# A minibinder against shikimate kinase

An arginine projects from a glycine-rich loop of this Planctomycetota shikimate kinase, and the starting design, a three-helix minibinder of 68 residues, gathered several side chains around it. Nothing was assayed: every structure and effect on binding here was predicted by a model.

Target sequence: MSVFLIGYRGSGKSTVGRRLADRLWQTFLDSDELIVKQAGMTIKAIFEAEGEVGFRDRETLVVRELAMLDEQVVALGGGAVLREENRKAIHDRGHKVIYLRCEPEELHRRIQGDPATAANRPALSTLGGGIEEVRAKLAEREPIYRATMSAELDVTNLSPEDATVYIARML

Starting binder: QKFTAEELYEMFEKEIKKMLKEINLEGDASDYFLEFFEDDFLEFVKENPEATEEEFEKFIAKIKKAFQ

Structure prediction before any mutation:
């Protein structure tokens, strides 16, 4: 059994995943990095030669390989759960899929690298740039995340350290 | 000139979309690449909280090299 982390960008999949792997004495793997490594091609080269379909086909091969492994912590790229066959491959092997859920405003702040200090937090007028795109994309993905997950953790108000501890207790 | 984290993110997003336009990609591809380079961007902002244009351009050159 392995642990798969899913969630929108900014949710902390890689940071939490690395910490969790260390805590569990397991290996951390990132599906997007493996796609590039196994292709032996740059991202640009993959898309130019094979298009998005070719990239998604390579992604499916990586997901199948990851699903055959045990005792790994895996961060899944956002596109990896879009194909039903990928979700089924993970599910059929009995792996845990943890959805790192985070409110869109907090996701937006995190993806910008906004500092945690109150003095640097912008007024409401600065929340307009890009937040509606985050809301729309998250709303589109949320049903898929829920269809894929074994459990969820709301990370909106959690540090990566705290999120790691909570997930370890869920296992 | 120095930029805020929000301004740096807008500049980063624009550069990603520009790179994708050069290879005629559309749709969800920008979201994928923003996610792919997310950790690189966040580390850059952490190390350069008020980055200059020159520092940002060096960061973008690194991203472009990894992309190409």
């Amino acid at each position: 059994m392995s642990v798969f982390l899913i969630g929108y960008r900014g949710s902390g999949k890689s940071t939490v995943g690395r910490r969790l792997a260390d805590r569990l004495w397991q290996t951390f793997l990132d599906s997007d990095e493996l796609i590039v490594k196994q292709a032996g091609m740059t991202i640009k080269a993959i898309f130019e030669a094979e298009g998005e379909v070719g990239f998604r086909d390579r992604e499916t091969l990586v997901v199948r390989e990851l699903a055959m492994l045990d005792e790994q912590v895996v961060a899944l790229g956002g596109g990896a759960v879009l194909r039903e066959e990928n979700r089924k491959a993970i599910h059929d092997r009995g792996h845990k899929v943890i959805y790192l859920r985070c409110e869109p405003e907090e996701l937006h702040r995190r993806i910008q690298g906004d500092p945690a200090t109150a003095a640097n937090r912008p007024a409401l007028s600065t929340l307009g740039g890009g937040i509606e795109e985050v809301r729309a994309k998250l709303a589109e993905r949320e049903p898929i995340y829920r269809a894929t997950m074994s459990a969820e953790l709301d990370v909106t108000n959690l540090s990566p350290e705290d999120a790691t501890v909570y997930i370890a207790r869920m296992l | 000139q120095k930029f805020t984290a929000e301004e740096l993110y807008e500049m980063f997003e624009k550069e990603i979309k520009k790179m994708l336009k050069e290879i005629n990609l559309e749709g969800d591809a920008s979201d994928y690449f923003l996610e792919f380079f997310e950790d690189d961007f966040l580390e850059f902002v952490k190390e350069n909280p008020e980055a200059t244009e020159e520092e940002f351009e060096k960061f973008i050159a690194k991203i472009k090299k990894a992309f190409q």

Each trial was compared with the parent sequence, the best design up to that point.

## The glycine-rich loop and its flanks

The first trial put lysine in place of Leu34 and isoleucine in place of Glu35, both in the binder's second helix. The variant was far less likely to bind, by the model. Both original residues had rested against target Arg9, and Glu35 had also formed a salt bridge with target Lys13 and a hydrogen bond to the Gly78 backbone. No reliable pose emerged, but removing an acid and adding a base plausibly suited this cationic loop poorly.

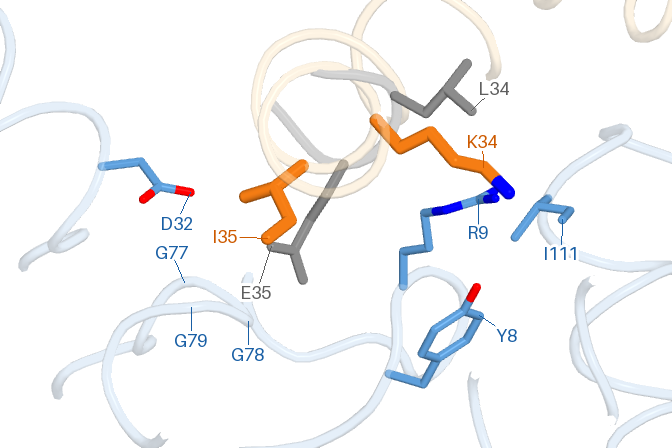
Lysine for Leu34 and isoleucine for Glu35, overlaid on the parent pose, with old side chains gray, new ones orange, and target residues including Arg9 and Gly78 blue. In every panel, a dashed line is a polar contact in that particular model; the description keeps to bonds found in a majority of the models.

Phenylalanine in place of first-helix Tyr9, with serine in place of second-helix Phe36, was predicted to diminish binding greatly. Tyr9 had hydrogen-bonded to target Arg9, while Phe36 had covered target Asp32, Val36 and Ile43. The model could not place the variant with confidence, and either the missing hydroxyl or the missing ring could have contributed.

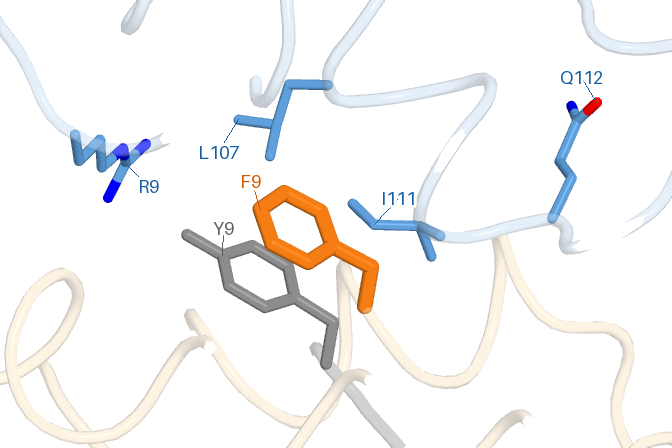
Phenylalanine for Tyr9, beside target Arg9, Ile111 and Gln112.

Tryptophan in place of Tyr32 and glutamine in place of Leu42, both in the second helix, were predicted to boost binding. The larger indole kept the packing against target Asp32 and Phe55, reached Ile43 and hydrogen-bonded to Asp32. Binder Gln42 made a hydrogen bond to the backbone of target Arg110, which leucine had only grazed. Either might have helped, and both entered the parent sequence.

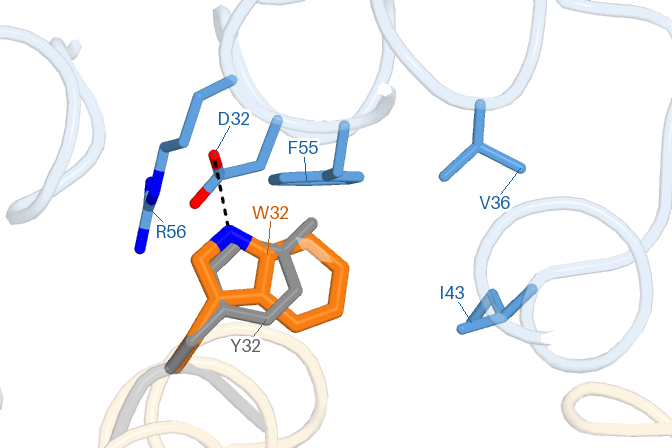
Tryptophan for Tyr32, among target Asp32, Ile43 and Phe55.

With tryptophan in place of Tyr9 and serine in place of Glu35, the design was expected to be a much weaker binder. It had no dependable pose. Serine was presumably too short, as well as uncharged, to replace the bridge to target Lys13, though the bulkier ring may also have interfered.

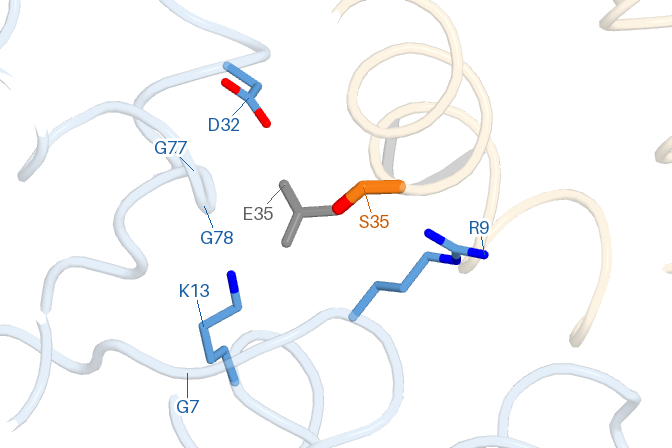
Serine for Glu35, near target Arg9, Lys13 and Gly78.

Phenylalanine in place of Tyr9 and arginine in place of Glu13, along the first helix, left the design less likely to bind, by the model. Phenylalanine still lay against target Ile111 and Gln112 but lost the hydrogen bond to Arg9. The new arginine removed a like-charge pairing with target Glu133, yet scarcely reached it. Elsewhere, binder Asp31 lost its salt bridge to target Arg141.

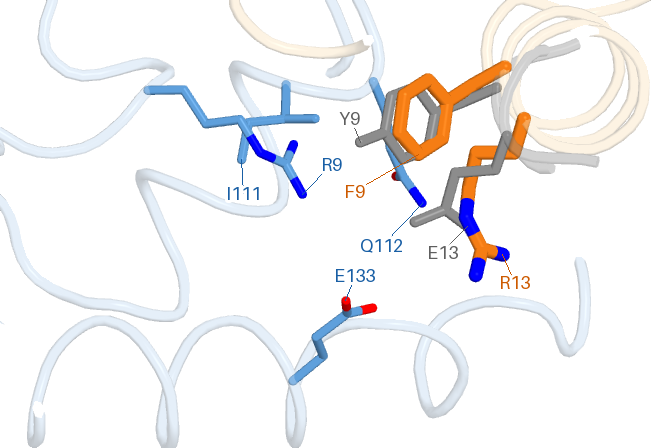
Phenylalanine for Tyr9 and arginine for Glu13, with target Arg9, Gln112 and Glu133.

Alanine in place of first-helix Glu6, with isoleucine in place of Glu35, was predicted to diminish binding sharply. Glu6 had leaned on target Gln112. No convincing complex formed, and because the first trial shared this isoleucine, suspicion fell on placing a hydrocarbon beside target Lys13.

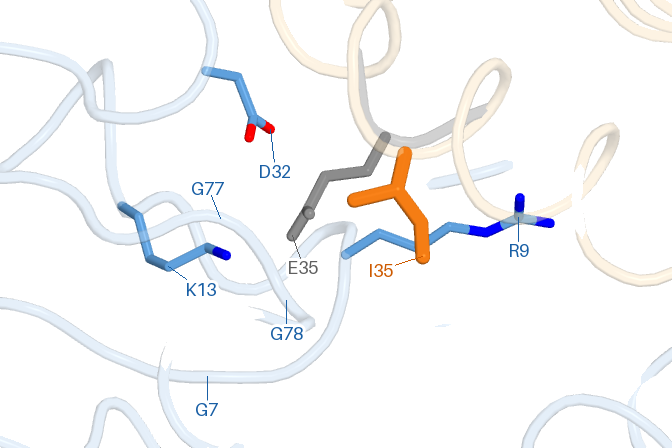
Isoleucine for Glu35, beside target Lys13, Gly77 and Gly78.

## The Phe47 helix and the charged center

A variant with aspartate in place of Ile23, late in the first helix, and tryptophan in place of Leu25, in the following loop, was expected to be a weaker binder. Ile23 had packed against target Lys44, Phe47 and Glu48, whereas aspartate brought a probably repulsive charge near Glu48. Tryptophan simply kept leucine's contact with target Phe47.

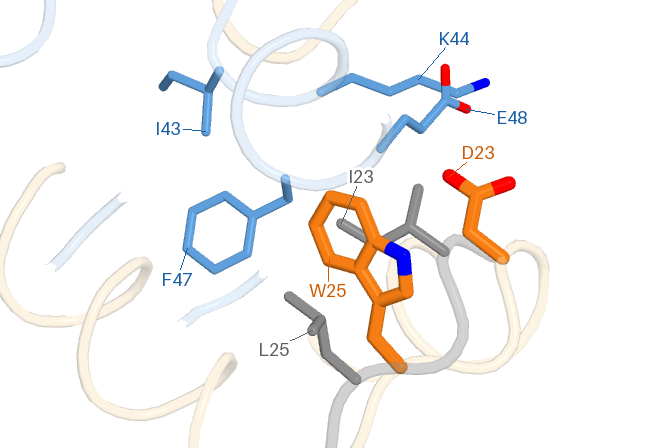
Aspartate for Ile23 and tryptophan for Leu25, facing target Lys44, Phe47 and Glu48.

Tyrosine in place of first-helix Ala5 and asparagine in place of Glu35 made the design far less likely to bind, by the model. Ala5 had only brushed target Gln112. The pose was uncertain, but a neutral amide could not have preserved the salt bridge to target Lys13.

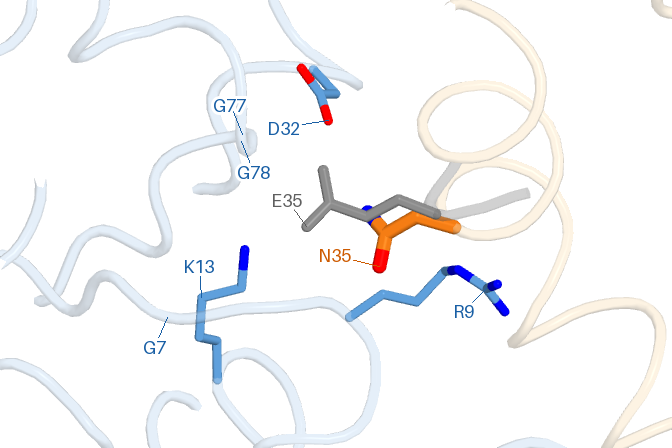
Asparagine for Glu35, near target Lys13, Asp32 and Gly78.

Lysine in place of Ile23, with glutamine in place of Glu35, was predicted to diminish binding severely. Again no pose could be trusted. Glutamine nearly matches glutamate in shape, which suggested that the charge mattered, even with target Asp32 nearby. Still, Glu35 had never been changed alone.

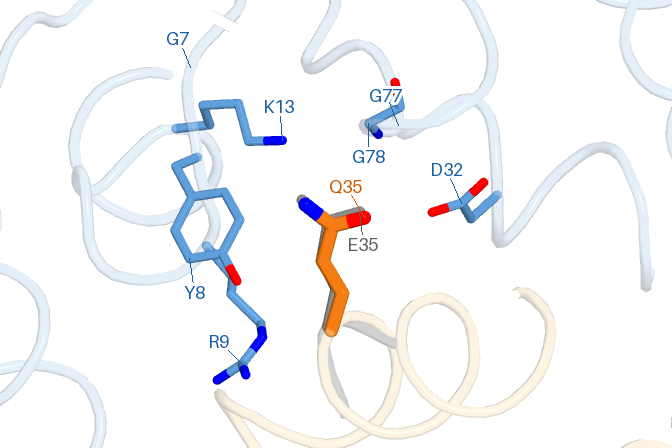
Glutamine for Glu35, overlaid on the parent pose beside target Arg9, Lys13 and Asp32.

Alanine in place of Asp31 and methionine in place of Phe37, both in the second helix, left the design about as likely to bind, by the model, and were not kept. Salt bridges from Asp31 to target Arg9 and Arg141 disappeared, as did Phe37's marginal contact with target Ile43. Those bridges seemed dispensable, perhaps because water competes well for such charges, although shifts in packing elsewhere may have compensated.

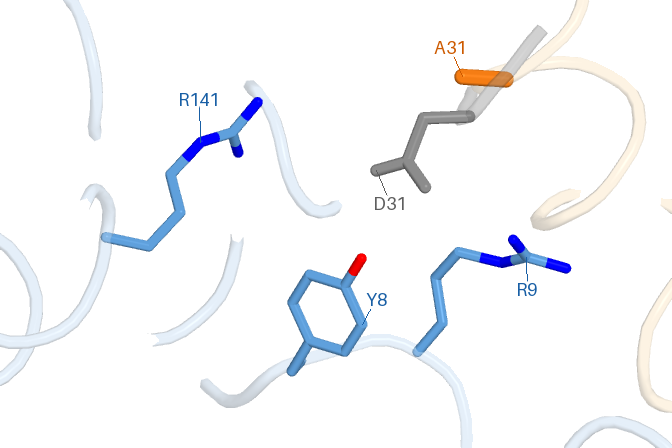
Alanine for Asp31, with target Tyr8, Arg9 and Arg141.

With valine in place of Ile23 and isoleucine in place of second-helix Phe33, the design was expected to be a stronger binder and became the parent sequence. Contacts at these positions did not explain the gain: valine gave up target Phe47, and isoleucine hardly reached target Ile43 or Phe47. The smaller side chains may have let the helix settle, since binder Ala29 now met target Phe47 and binder Trp32 met target Val36.

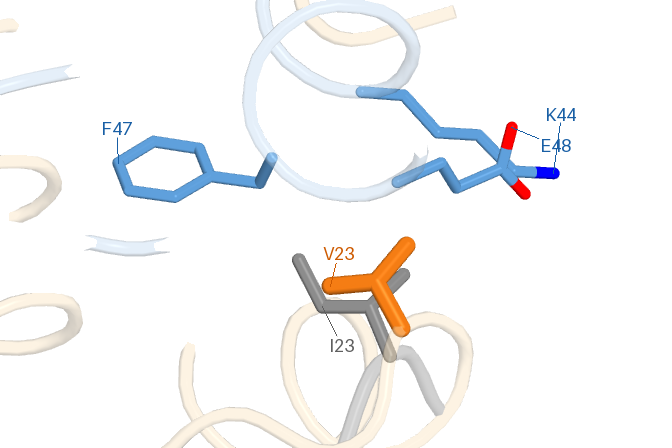
Valine for Ile23, against target Lys44, Phe47 and Glu48.

## The Gln112 edge and the hydrophobic patch

Asparagine in place of Glu6, with tryptophan in place of second-helix Phe41, was predicted to boost binding, and both substitutions were carried forward. Each position still touched target Gln112, but tryptophan added hydrogen bonding to the target backbone at Ile111 and Gln112. Its ring NH, which phenylalanine lacks, offered a plausible explanation, though the trial did not separate the two changes.

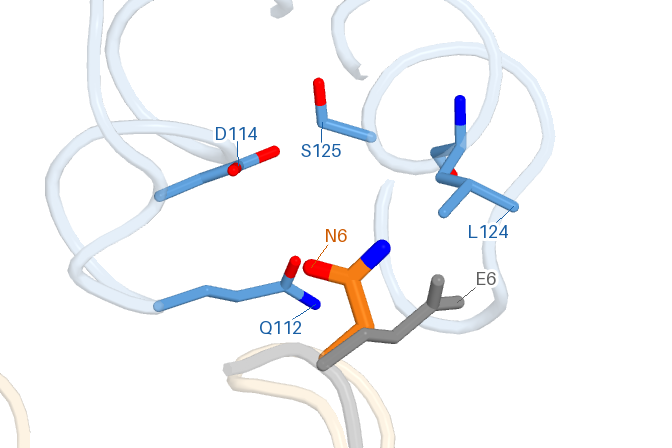
Asparagine for Glu6, near target Gln112, Asp114 and Ser125.

Methionine in place of Ala29 and leucine in place of Ile33, a turn apart on the second helix, made the design more likely to bind, by the model. Alanine had reached only target Phe47, while methionine extended to Glu52 and Phe55 as well. Leucine restored packing against target Ile43 and Phe47. Fuller coverage of this patch apparently outweighed losses elsewhere, including the bridge from binder Asp31 to target Arg141, and both joined the parent sequence.

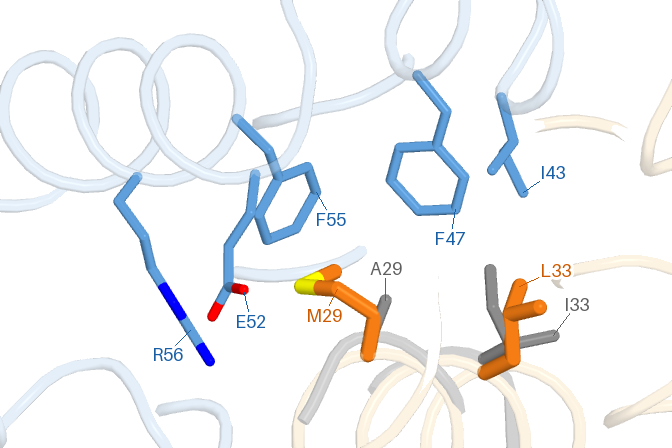
Methionine for Ala29 and leucine for Ile33, with target Ile43, Phe47, Glu52 and Phe55.

Arginine in place of first-helix Glu22 and serine in place of Phe36 gave what was expected to be a weaker binder. Glu22 had merely skimmed target Lys44, and arginine found no steady partner. Phe36, however, had spanned target Asp32, Glu33, Val36 and Ile43, a surface serine left almost bare. Lost packing was the likelier cause, consistent with the earlier trial of this serine.

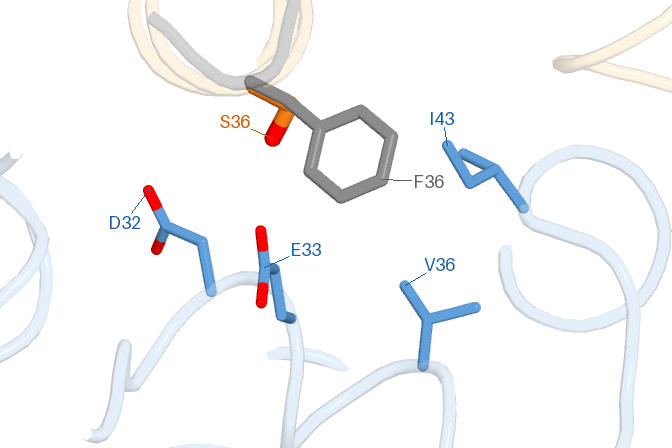
Serine for Phe36, opposite target Asp32, Glu33, Val36 and Ile43.

Leucine in place of Tyr9, with tyrosine back in place of Trp32, was predicted to diminish binding. Leucine stayed against target Ile111 and Gln112 but could not hydrogen-bond to Arg9. Tyrosine kept target Phe55 and bonded to the Asp32 backbone, while losing target Val36, Ile43 and Phe47. Both losses may have counted.

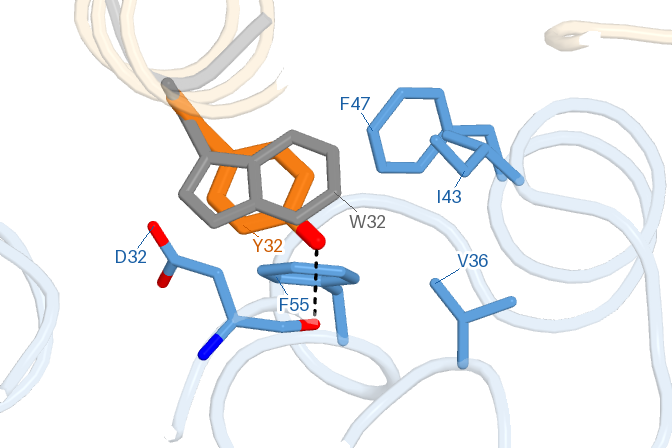
Tyrosine for Trp32, among target Asp32, Val36, Ile43, Phe47 and Phe55.

Valine in place of Tyr9 and tryptophan in place of Leu20, both in the first helix, made the design far less likely to bind, by the model. Its placement was unresolved. Valine lacked tyrosine's reach and hydroxyl for target Arg9, and tryptophan may have crowded the spot where Leu20 had met target Phe47.

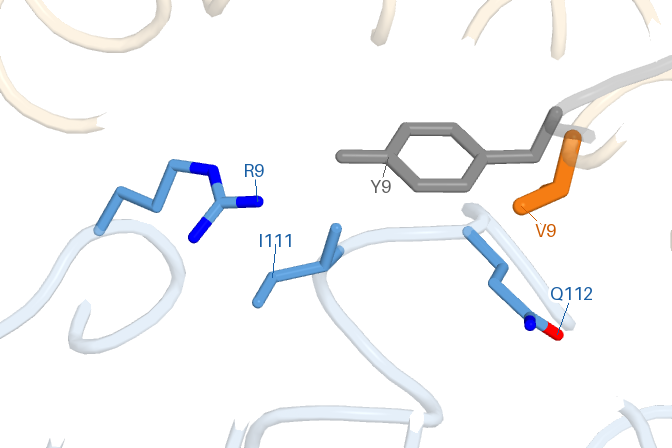
Valine for Tyr9, overlaid on the parent pose near target Arg9, Ile111 and Gln112.

## The whole interface

The best design carried Asn6, Val23, Met29, Trp32, Leu33, Trp41 and Gln42. It was expected to be a far stronger binder than the start, and its interface was modelled with confidence.

Final binder: QKFTANELYEMFEKEIKKMLKEVNLEGDMSDWLLEFFEDDWQEFVKENPEATEEEFEKFIAKIKKAFQ

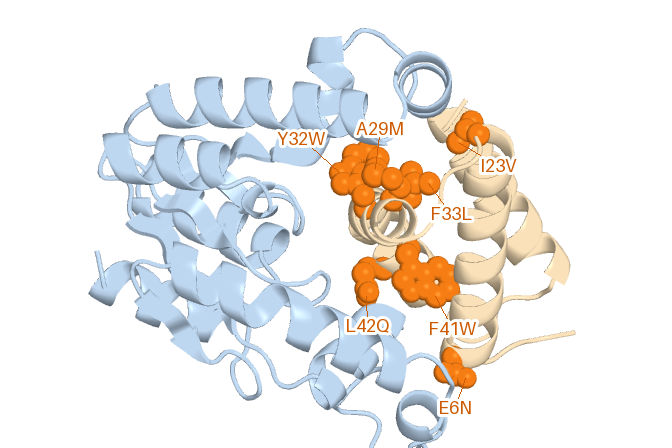
The final complex, with the target pale blue, the binder pale orange and side chains that differ from the start as orange spheres.

At the target's glycine-rich loop, the predictions favored a glutamate at binder position 35, paired with target Lys13, and a tyrosine at position 9, hydrogen-bonded to target Arg9. Over target Val36, Ile43, Phe47 and Phe55, they favored a fitted hydrophobic face on the binder: tryptophan at 32, phenylalanine at 36, methionine at 29, leucine at 33 and a compact nonpolar residue at 23. Along the target backbone from Arg110 to Gln112, they favored hydrogen-bond donors such as binder Trp41 and Gln42.

Because substitutions came in pairs, these preferences remained inferences. The predictions argued most consistently against replacing binder Glu35 or Tyr9, and also against stripping the ring from position 36 or putting a charge at position 23.